# Interface mutations in a minibinder against HypA

Target, the hydrogenase maturation factor HypA from Gammaproteobacteria: MHELAICQALINQIESIAAERNAIRAVSIVIGMGPLSGVEAQLLEHAYPVASAGSVADGAELVIEKLPVRVRCTQCDKESDVSPNKLICKHCGDWRTTLLSGDELMLMSVELETYPETAGATADAESELSLH

Starting binder, 93 residues: NFHRKLPIYIKKSLSLAEKIIKKVIKKEYKEAEKDMKELQELIEKNKDKLKLSKQEIKNFYEVAKEFKENKSRENRYQLLNIISYLKELLEKQ

In silico complex, binder last:
């Protein structure tokens, strides 16, 4: 860990998106952060300017959104959103659950600036960063 | 939950459970495993006094073993889940 390495992976992904779309630069970036990811938003925000310097994402606004913890109960087979402090099924109260989501970091969207002959573009990106 | 006059071994077990959860979430696995070993020893030493069933203790040991052997996403979650459940059981002692 690691927040700098996470930011570097984020920047690499954004550069790939920008190249694919022939973008001049990224303007804003939204990432989703699950409570079980182990990433601290404050540390990520501090690492971001260092990682992004000189890249297509240099100076882009970074927005971090919290993602829910979603589980499936092995006893009643229903899904529920749960607190990261209490990982029990909200339907039947059984503790035996499996994790559907809530431990990921996702690049959710990138707002891009393109050359004048194309309108500014927003790219939606929903992928899990692999540096957990 | 309000802690009424809990024995020292229960308070220490609760503290260890909280440390394990925090360390596993942060992926500090070596440090978490040290606390897990201490928690297992504390439970084993005091199991005649603890109001934990044989199955509850067995479930914890099995999940802890699986996590120690394989740090997969699923095993990590199951450890977080069983420790959180154990913590609630200990609070009810």
């Amino acid at each position: 860990m690691h927040e700098l390495a996470i930011c570097q992976a984020l920047i690499n992904q954004i550069e790939s998106i920008a190249a694919e779309r022939n973008a001049i630069r990224a303007v804003s970036i939204v990432i989703g952060m699950g409570p079980l990811s182990g990433v601290e938003a404050q540390l990520l925000e501090h690492a971001y300017p260092v990682a992004s310097a000189g890249s297509v994402a240099d100076g882009a606004e970074l927005v971090i959104e919290k993602l829910p913890v979603r589980v499936r109960c092995t006893q009643c087979d229903k899904e529920s959103d749960v607190s990261p402090n209490k990982l029990i099924c909200k339907h039947c109260g059984d503790w035996r659950t499996t994790l559907l989501s809530g431990d990921e970091l996702m690049l959710m969207s990138v707002e891009l600036e393109t050359y004048p002959e194309t309108a500014g573009a927003t790219a939606d990106a929903e992928s899990e960063l692999s540096l957990h | 939950n309000f802690h009424r006059k809990l024995p020292i071994y229960i308070k220490k077990s609760l503290s260890l459970a909280e440390k394990i959860i925090k360390k596993v979430i942060k992926k500090e696995y070596k440090e978490a495993e040290k606390d897990m070993k201490e928690l297992q020893e504390l439970i084993e030493k005091n199991k005649d006094k603890l109001k934990l069933s044989k199955q509850e203790i067995k479930n914890f040991y099995e999940v802890a073993k699986e996590f120690k052997e394989n740090k997969s996403r699923e095993n990590r979650y199951q450890l977080l889940n069983i420790i959180s459940y154990l913590k609630e059981l200990l609070e009810k002692q």

The site on the target consists mostly of loops, comprising P35 to G38, E40, P84 to I88, G93, W95 and D103, with V71, T97 and L99 contributed by strands. The starting binder meets it mainly through helices 1 and 4.

All structures and binding effects here come from computation rather than experiment. Every mutation is in the binder, and each mutant is compared with its parent sequence, the best design up to that point.

## Helix 4 and the end of helix 1

The first mutant combines R76->K and Y77->L. Binder R76 hydrogen-bonds to the backbone of target L36, while Y77 lies against target L87, T97, T98 and L99 and hydrogen-bonds to T97. The result is a large predicted loss. K76 holds no lasting contact and L77 reaches only target L99, though either change could be responsible.

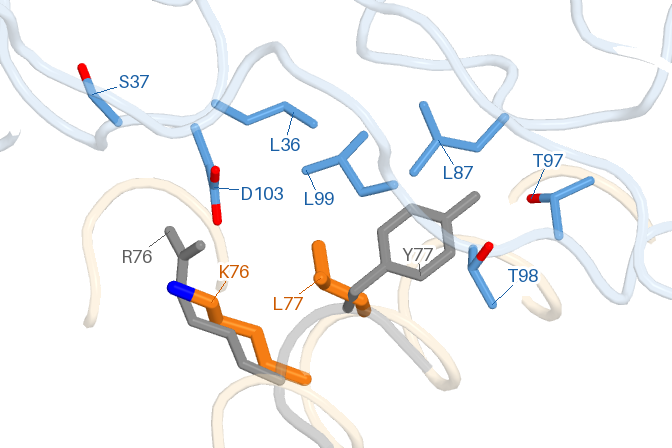
Y77->L and R76->K near target L36, L87, T97 and L99, with old side chains gray, new ones orange and target residues blue. The close-ups each come from a single predicted structure, whose polar contacts are dashed; the description keeps to bonds found in a majority of the models.

R76->Y and Y77->F put new aromatic side chains at the same positions, facing target L36 and the T97 strand. Computed binding goes down sharply. Y76 keeps the backbone bond, and F77 keeps the packing but cannot hydrogen-bond to target T97. The missing hydroxyl, or the charge and shape of arginine, may therefore matter.

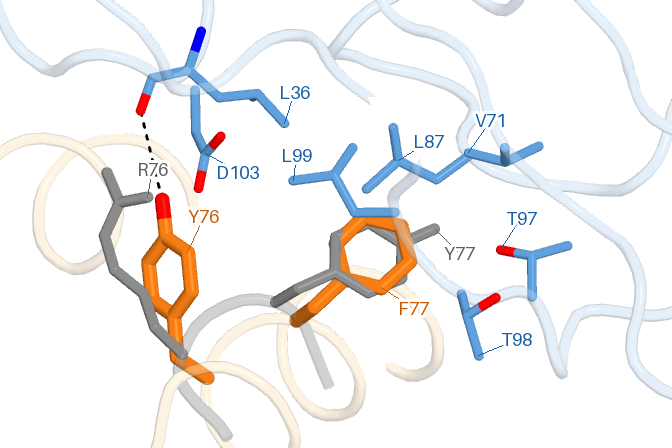
Y77->F and R76->Y beside target L36, L87 and T97 to L99.

K26->Q alters the salt-bridge partner of target E40, and the accompanying E74->I alters a residue that grazes target T98. This mutant is a much poorer predicted binder. Q26 only brushes target G38 and E40, I74 has no stable partner, and binder R76 loses its backbone bond. Removing the charge pair plausibly contributes.

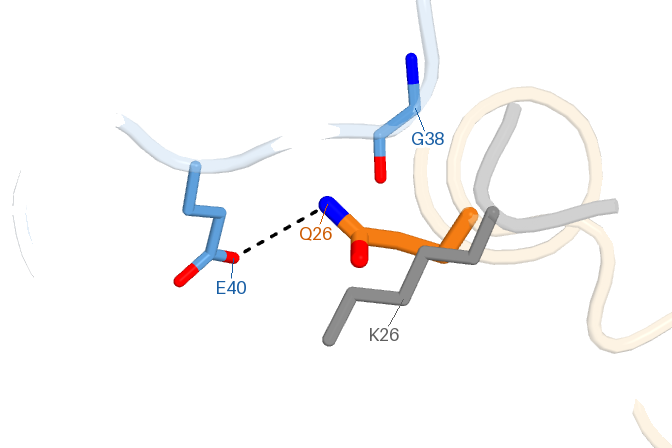
K26->Q with target G38 and E40.

In the mutant carrying I21->Q and K27->R, the old isoleucine has no consistent contact, and the old lysine rests on target H132 and bonds to its backbone. The pair comes out ahead in the prediction and becomes the parent sequence. Q21 hydrogen-bonds to the backbone of target N85. R27 touches target M1 and L131 and bonds to the backbones of target S37 and L131. Elsewhere, binder S84 takes over from N81 in bonding to target L87, and binder E88 gains a salt bridge to target K86. Long polar side chains probably suit these loops because they can reach exposed backbone groups.

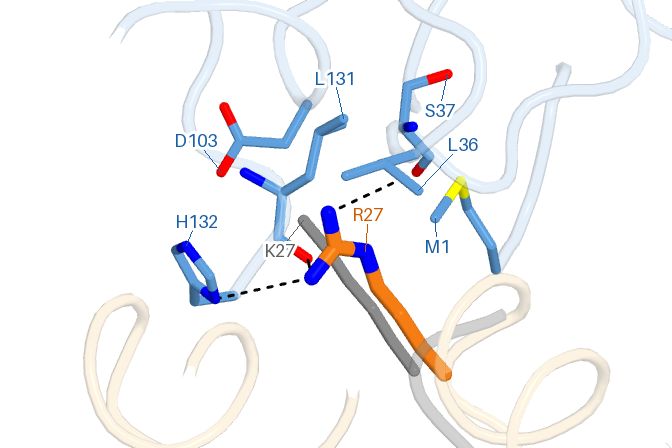
K27->R among target M1, S37, L131 and H132.

Next come R73->Y, Y77->P, I82->T and K87->E. In the parent sequence, R73 pairs with target D103, Y77 covers the target strand at T97, I82 meets target W95, and K87 skims target N85. The predicted loss is large, and the binder can no longer be placed reliably. Proline, which lacks the amide hydrogen needed within a helix, may distort helix 4, but its effect is not isolated.

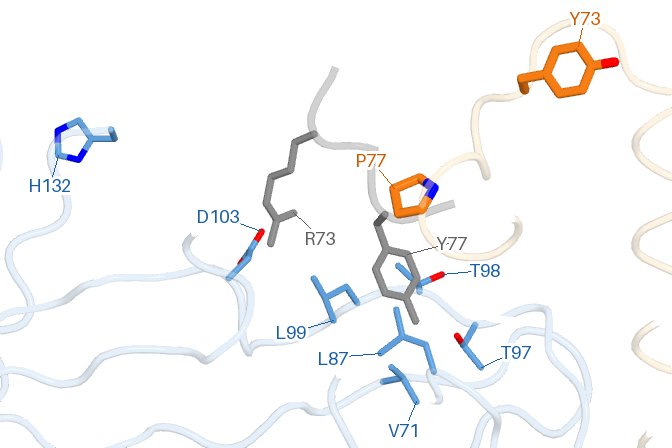
Y77->P and R73->Y near target L87, T97, L99 and D103.

R27->N and R73->D replace two arginines, the first contacting target M1, S37 and L131 and the second target D103. Computed binding goes down. N27 makes only glancing contact with target S37 and G38, and D73 makes none that persists. Shorter reach, and an acid facing the target's aspartate, are likely causes.

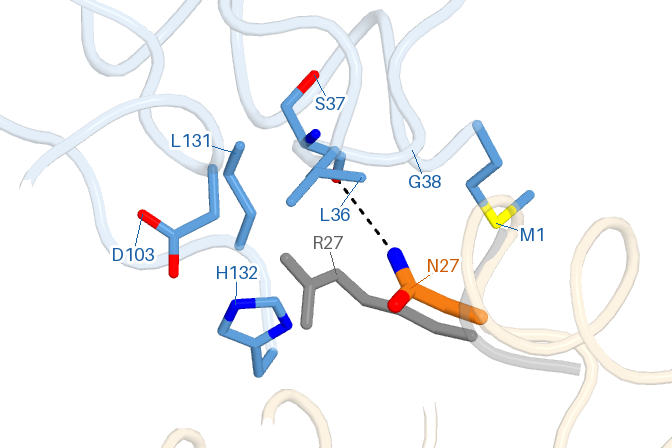
R27->N with target M1, S37, G38 and L131.

## The surface around target W95 and L87

I25->S, N81->I, I82->M and Y85->V are introduced together. Binder I25 sits against target L36, the other three lie against target W95, and N81 also bonds to the backbones of target W95 and T97. The mutant comes out far behind in the prediction. S25 forms a backbone-to-backbone bond with target G38, while I81, M82 and V85 all still touch target W95, with I81 also reaching target L87. Lost packing at target L36, the missing N81 bonds and the removal of the ring at 85 may each play a part.

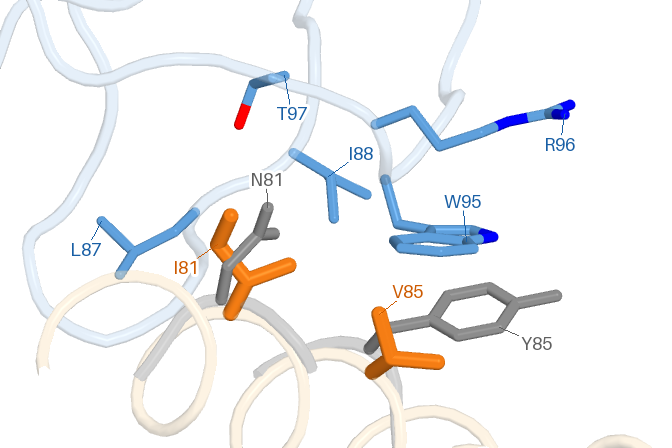
N81->I and Y85->V around target L87, I88, W95 and T97.

Another combination is I8->L, I25->V, Y77->L and Y85->F. Binder I8 has no regular partner, and the others contact target L36, the T97 region and W95, respectively. Computed binding is essentially unchanged, and the parent sequence stays. V25 retains target L36, L77 keeps only target L99, and F85 spans target I88 and W95. Binder N59 and V63 also meet W95 now, so added packing there may offset the smaller footprint at 77.

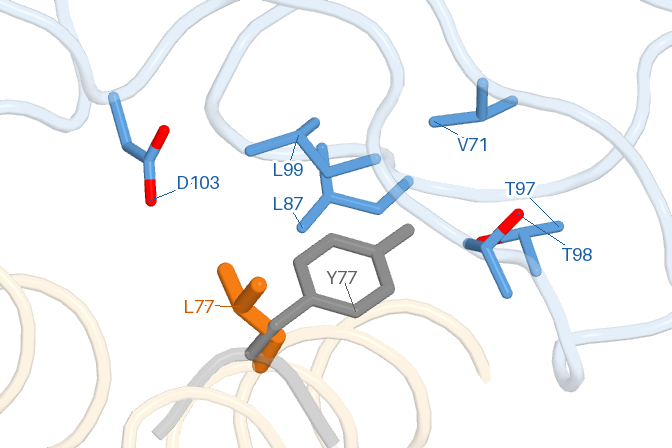
Y77->L beside target L87, T97, T98 and L99.

Y77->L and Y85->F recur with Q78->E and N81->F. Binder Q78 scarcely reaches target T97, whereas N81 bonds to the target backbone at W95 and T97. This mutant is a better predicted binder, and all four mutations are carried forward. F81 nestles against target L87, W95 and T97, E78 leans on target W95, and L77 and F85 repeat their contacts from the preceding mutant. A phenyl ring may suit this largely nonpolar patch better than an amide does, although the comparison does not isolate F81.

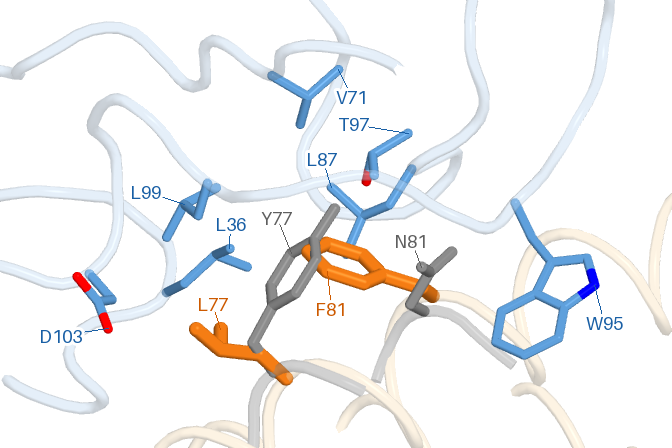
N81->F and Y77->L against target L87, W95, T97 and L99.

## Helix 1 and the face of helix 4

I25->W, K26->D, E78->D and S84->W change residues that contact, in turn, target L36, E40, W95 and the K86–L87 segment. Computed binding falls steeply, with no dependable model of the complex. The tryptophans may be too bulky for these close-fitting positions, and D26 would bring a like charge toward target E40.

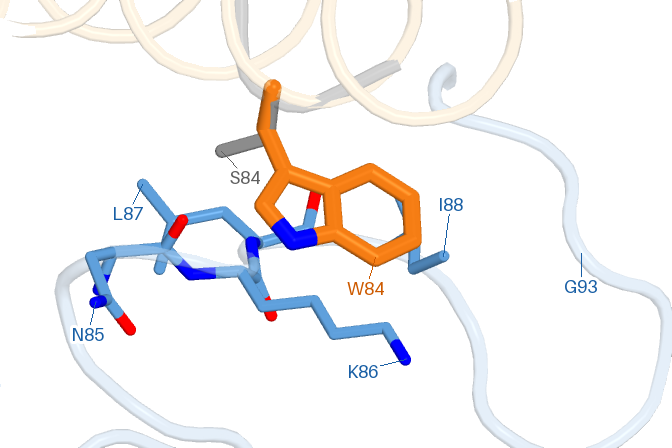
S84->W, overlaid on the parent pose, with target N85 to I88 and G93.

N1->G and K11->Q affect residues with no sustained hold on the target. The mutant comes out level in the prediction and is not retained. Neither new residue engages the target, consistent with positions outside the interface.

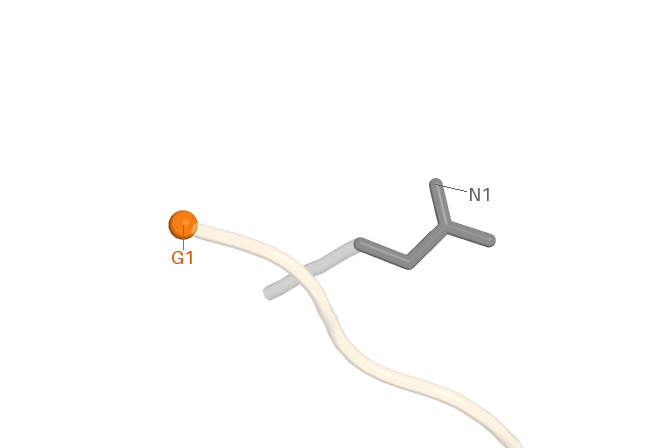
N1->G, with the parent binder overlaid on the mutant pose and no target residue near enough to draw.

F81->T and I82->W exchange side chains around target W95, which both old residues touch; F81 also covers target L87 and T97. A predicted loss follows. T81 reaches only target L87, W82 stays on target W95, and binder E78 loses its contact there. A larger ring at 82 apparently cannot replace the one removed at 81.

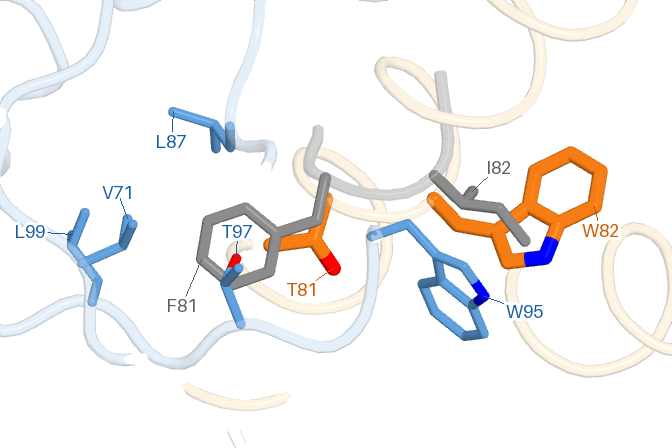
F81->T and I82->W near target L87, W95 and T97.

I82->W appears again with K26->T, R76->E and L80->W. Binder K26 pairs with target E40, R76 bonds to the backbone of target L36, and L80 lightly touches target L87. This is a far poorer predicted binder, with an uncertain placement. Threonine cannot form the salt bridge and glutamate cannot donate arginine's hydrogen bond, which may compound any crowding by the tryptophans.

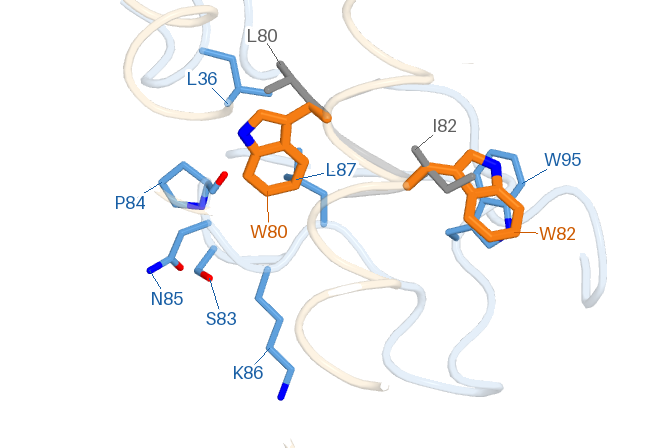
I82->W and L80->W, overlaid on the parent pose, with target L36, S83 to L87 and W95.

F2->P changes a residue without a settled contact, and I25->V shortens the one resting on target L36. There is no appreciable predicted gain or loss, so the parent sequence stands. V25 preserves the packing, and binder R27 regains a backbone bond to target L131 that the parent sequence lacks. A smaller branched hydrophobic residue seems sufficient at 25.

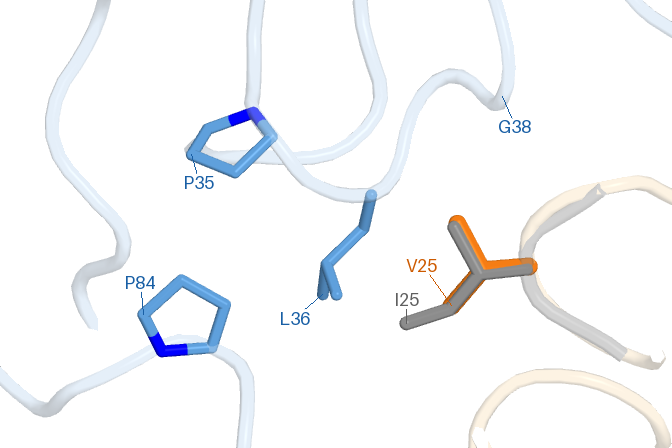
I25->V beside target P35, L36, G38 and P84.

## Contacts from helices 3 and 4

N59->D and F81->L both involve neighbors of target W95, with F81 additionally contacting target L87 and T97. The pair comes out well behind in the prediction. D59 barely reaches the tryptophan, while L81 keeps the same partners as F81, so the contacts alone hardly explain so large a loss. Placing a charge beside the indole, or giving up aromatic packing, may be costly.

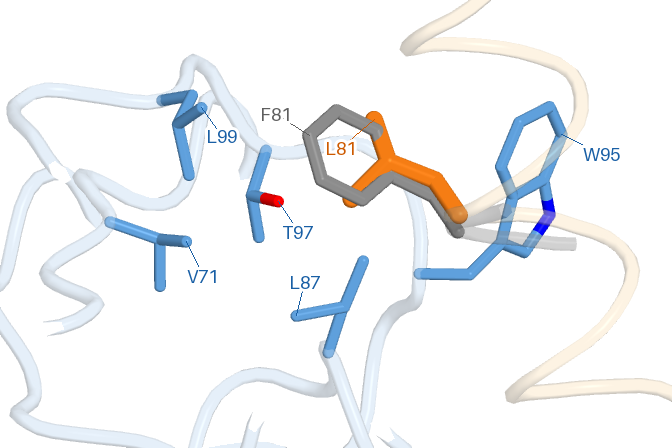
F81->L among target V71, L87, W95, T97 and L99.

L77->F and E78->H place rings where the parent sequence touches target L99 and W95, respectively. Computed binding goes down greatly, and no trustworthy pose emerges. Position 77 accommodates tyrosine in earlier designs, so crowding next to binder F81, or an effect of the histidine, is more plausible than a general intolerance of rings.

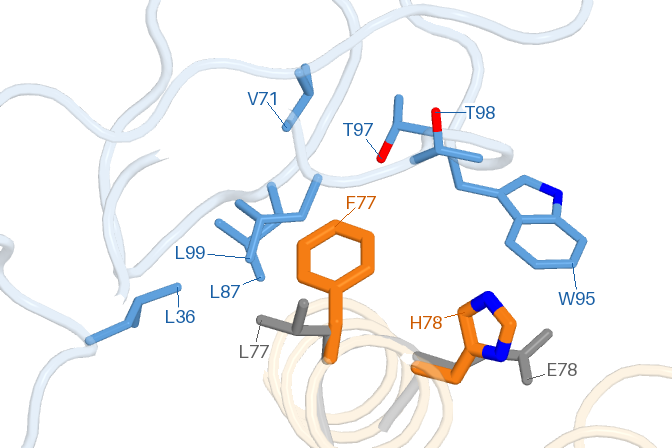
L77->F and E78->H near target L87, W95, T97 and L99.

Q21->S, R27->Q, S84->A and E88->V all alter polar residues. Binder Q21 and S84 bond to the backbones of target N85 and L87, R27 now just grazes target S37, and E88 forms a salt bridge with target K86. The mutant shows a large predicted loss and has no well-defined binding position. Alanine and valine cannot make side-chain hydrogen bonds, and serine has less reach than glutamine, so the polar attachment to this target loop probably suffers.

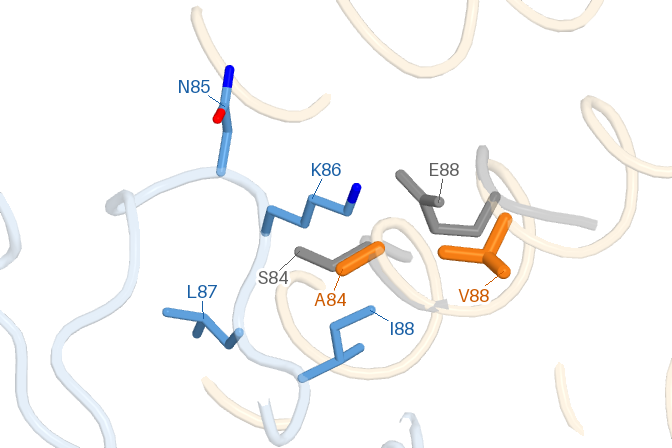
S84->A and E88->V along target N85, K86, L87 and I88.

V63->A and F85->L trim side chains that flank target W95, the latter also touching target I88. The mutant is a much poorer predicted binder, and its contacts cannot be assigned with confidence. The smaller residues may leave the tryptophan poorly enclosed.

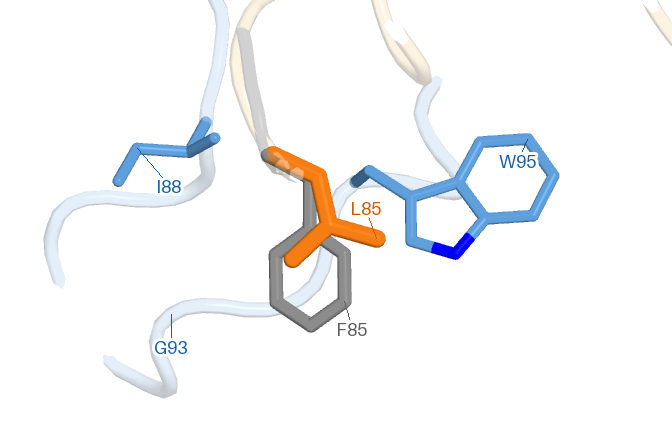
F85->L, overlaid on the parent pose, with target I88, G93 and W95.

V63->F enlarges a neighbor of target W95, while L77->I reshapes the residue on target L99. Computed binding drops far below that of the parent sequence, again without a reliable pose. Phenylalanine may overfill the space at 63, or the β-branched isoleucine may fit helix 4 less well.

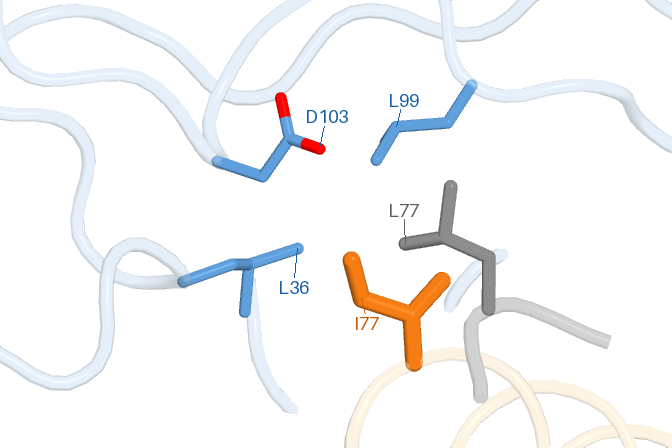
L77->I beside target L36, L99 and D103.

## The assembled interface

The best design overall carries I21->Q, K27->R, Y77->L, Q78->E, N81->F and Y85->F. It is a far better predicted binder than the starting design, and its interface is modelled with confidence.

Final binder: NFHRKLPIYIKKSLSLAEKIQKKVIKREYKEAEKDMKELQELIEKNKDKLKLSKQEIKNFYEVAKEFKENKSRENRLELLFIISFLKELLEKQ

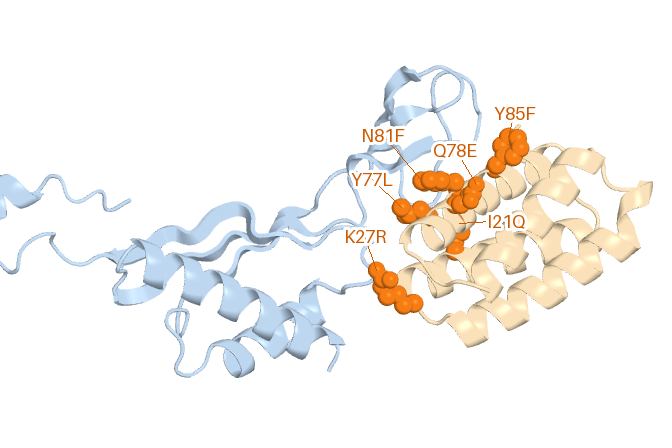
The whole final complex, with the target pale blue, the binder pale orange and side chains that differ from the start as orange spheres.

The predictions favor a close, largely hydrophobic fit around target W95, L87 and I88. Binder F81 and F85 supply aromatic rings, supported by N59, V63, E78 and I82. Leucine at binder position 77 covers target L99, and isoleucine or valine at 25 covers target L36.

Around this center, they favor polar groups matched to the target's loops. Binder Q21, R76 and S84 hydrogen-bond to the backbones of target N85, L36 and L87, while binder K26, R73 and E88 form salt bridges with target E40, D103 and K86, respectively. Because the mutations come in groups, these individual preferences remain inferences. On that basis, the predictions argue against removing or reversing those charges, replacing R76, shrinking the rings at 81 and 85, resizing V63, introducing tryptophan at 25, 80, 82 or 84, and placing proline within helix 4.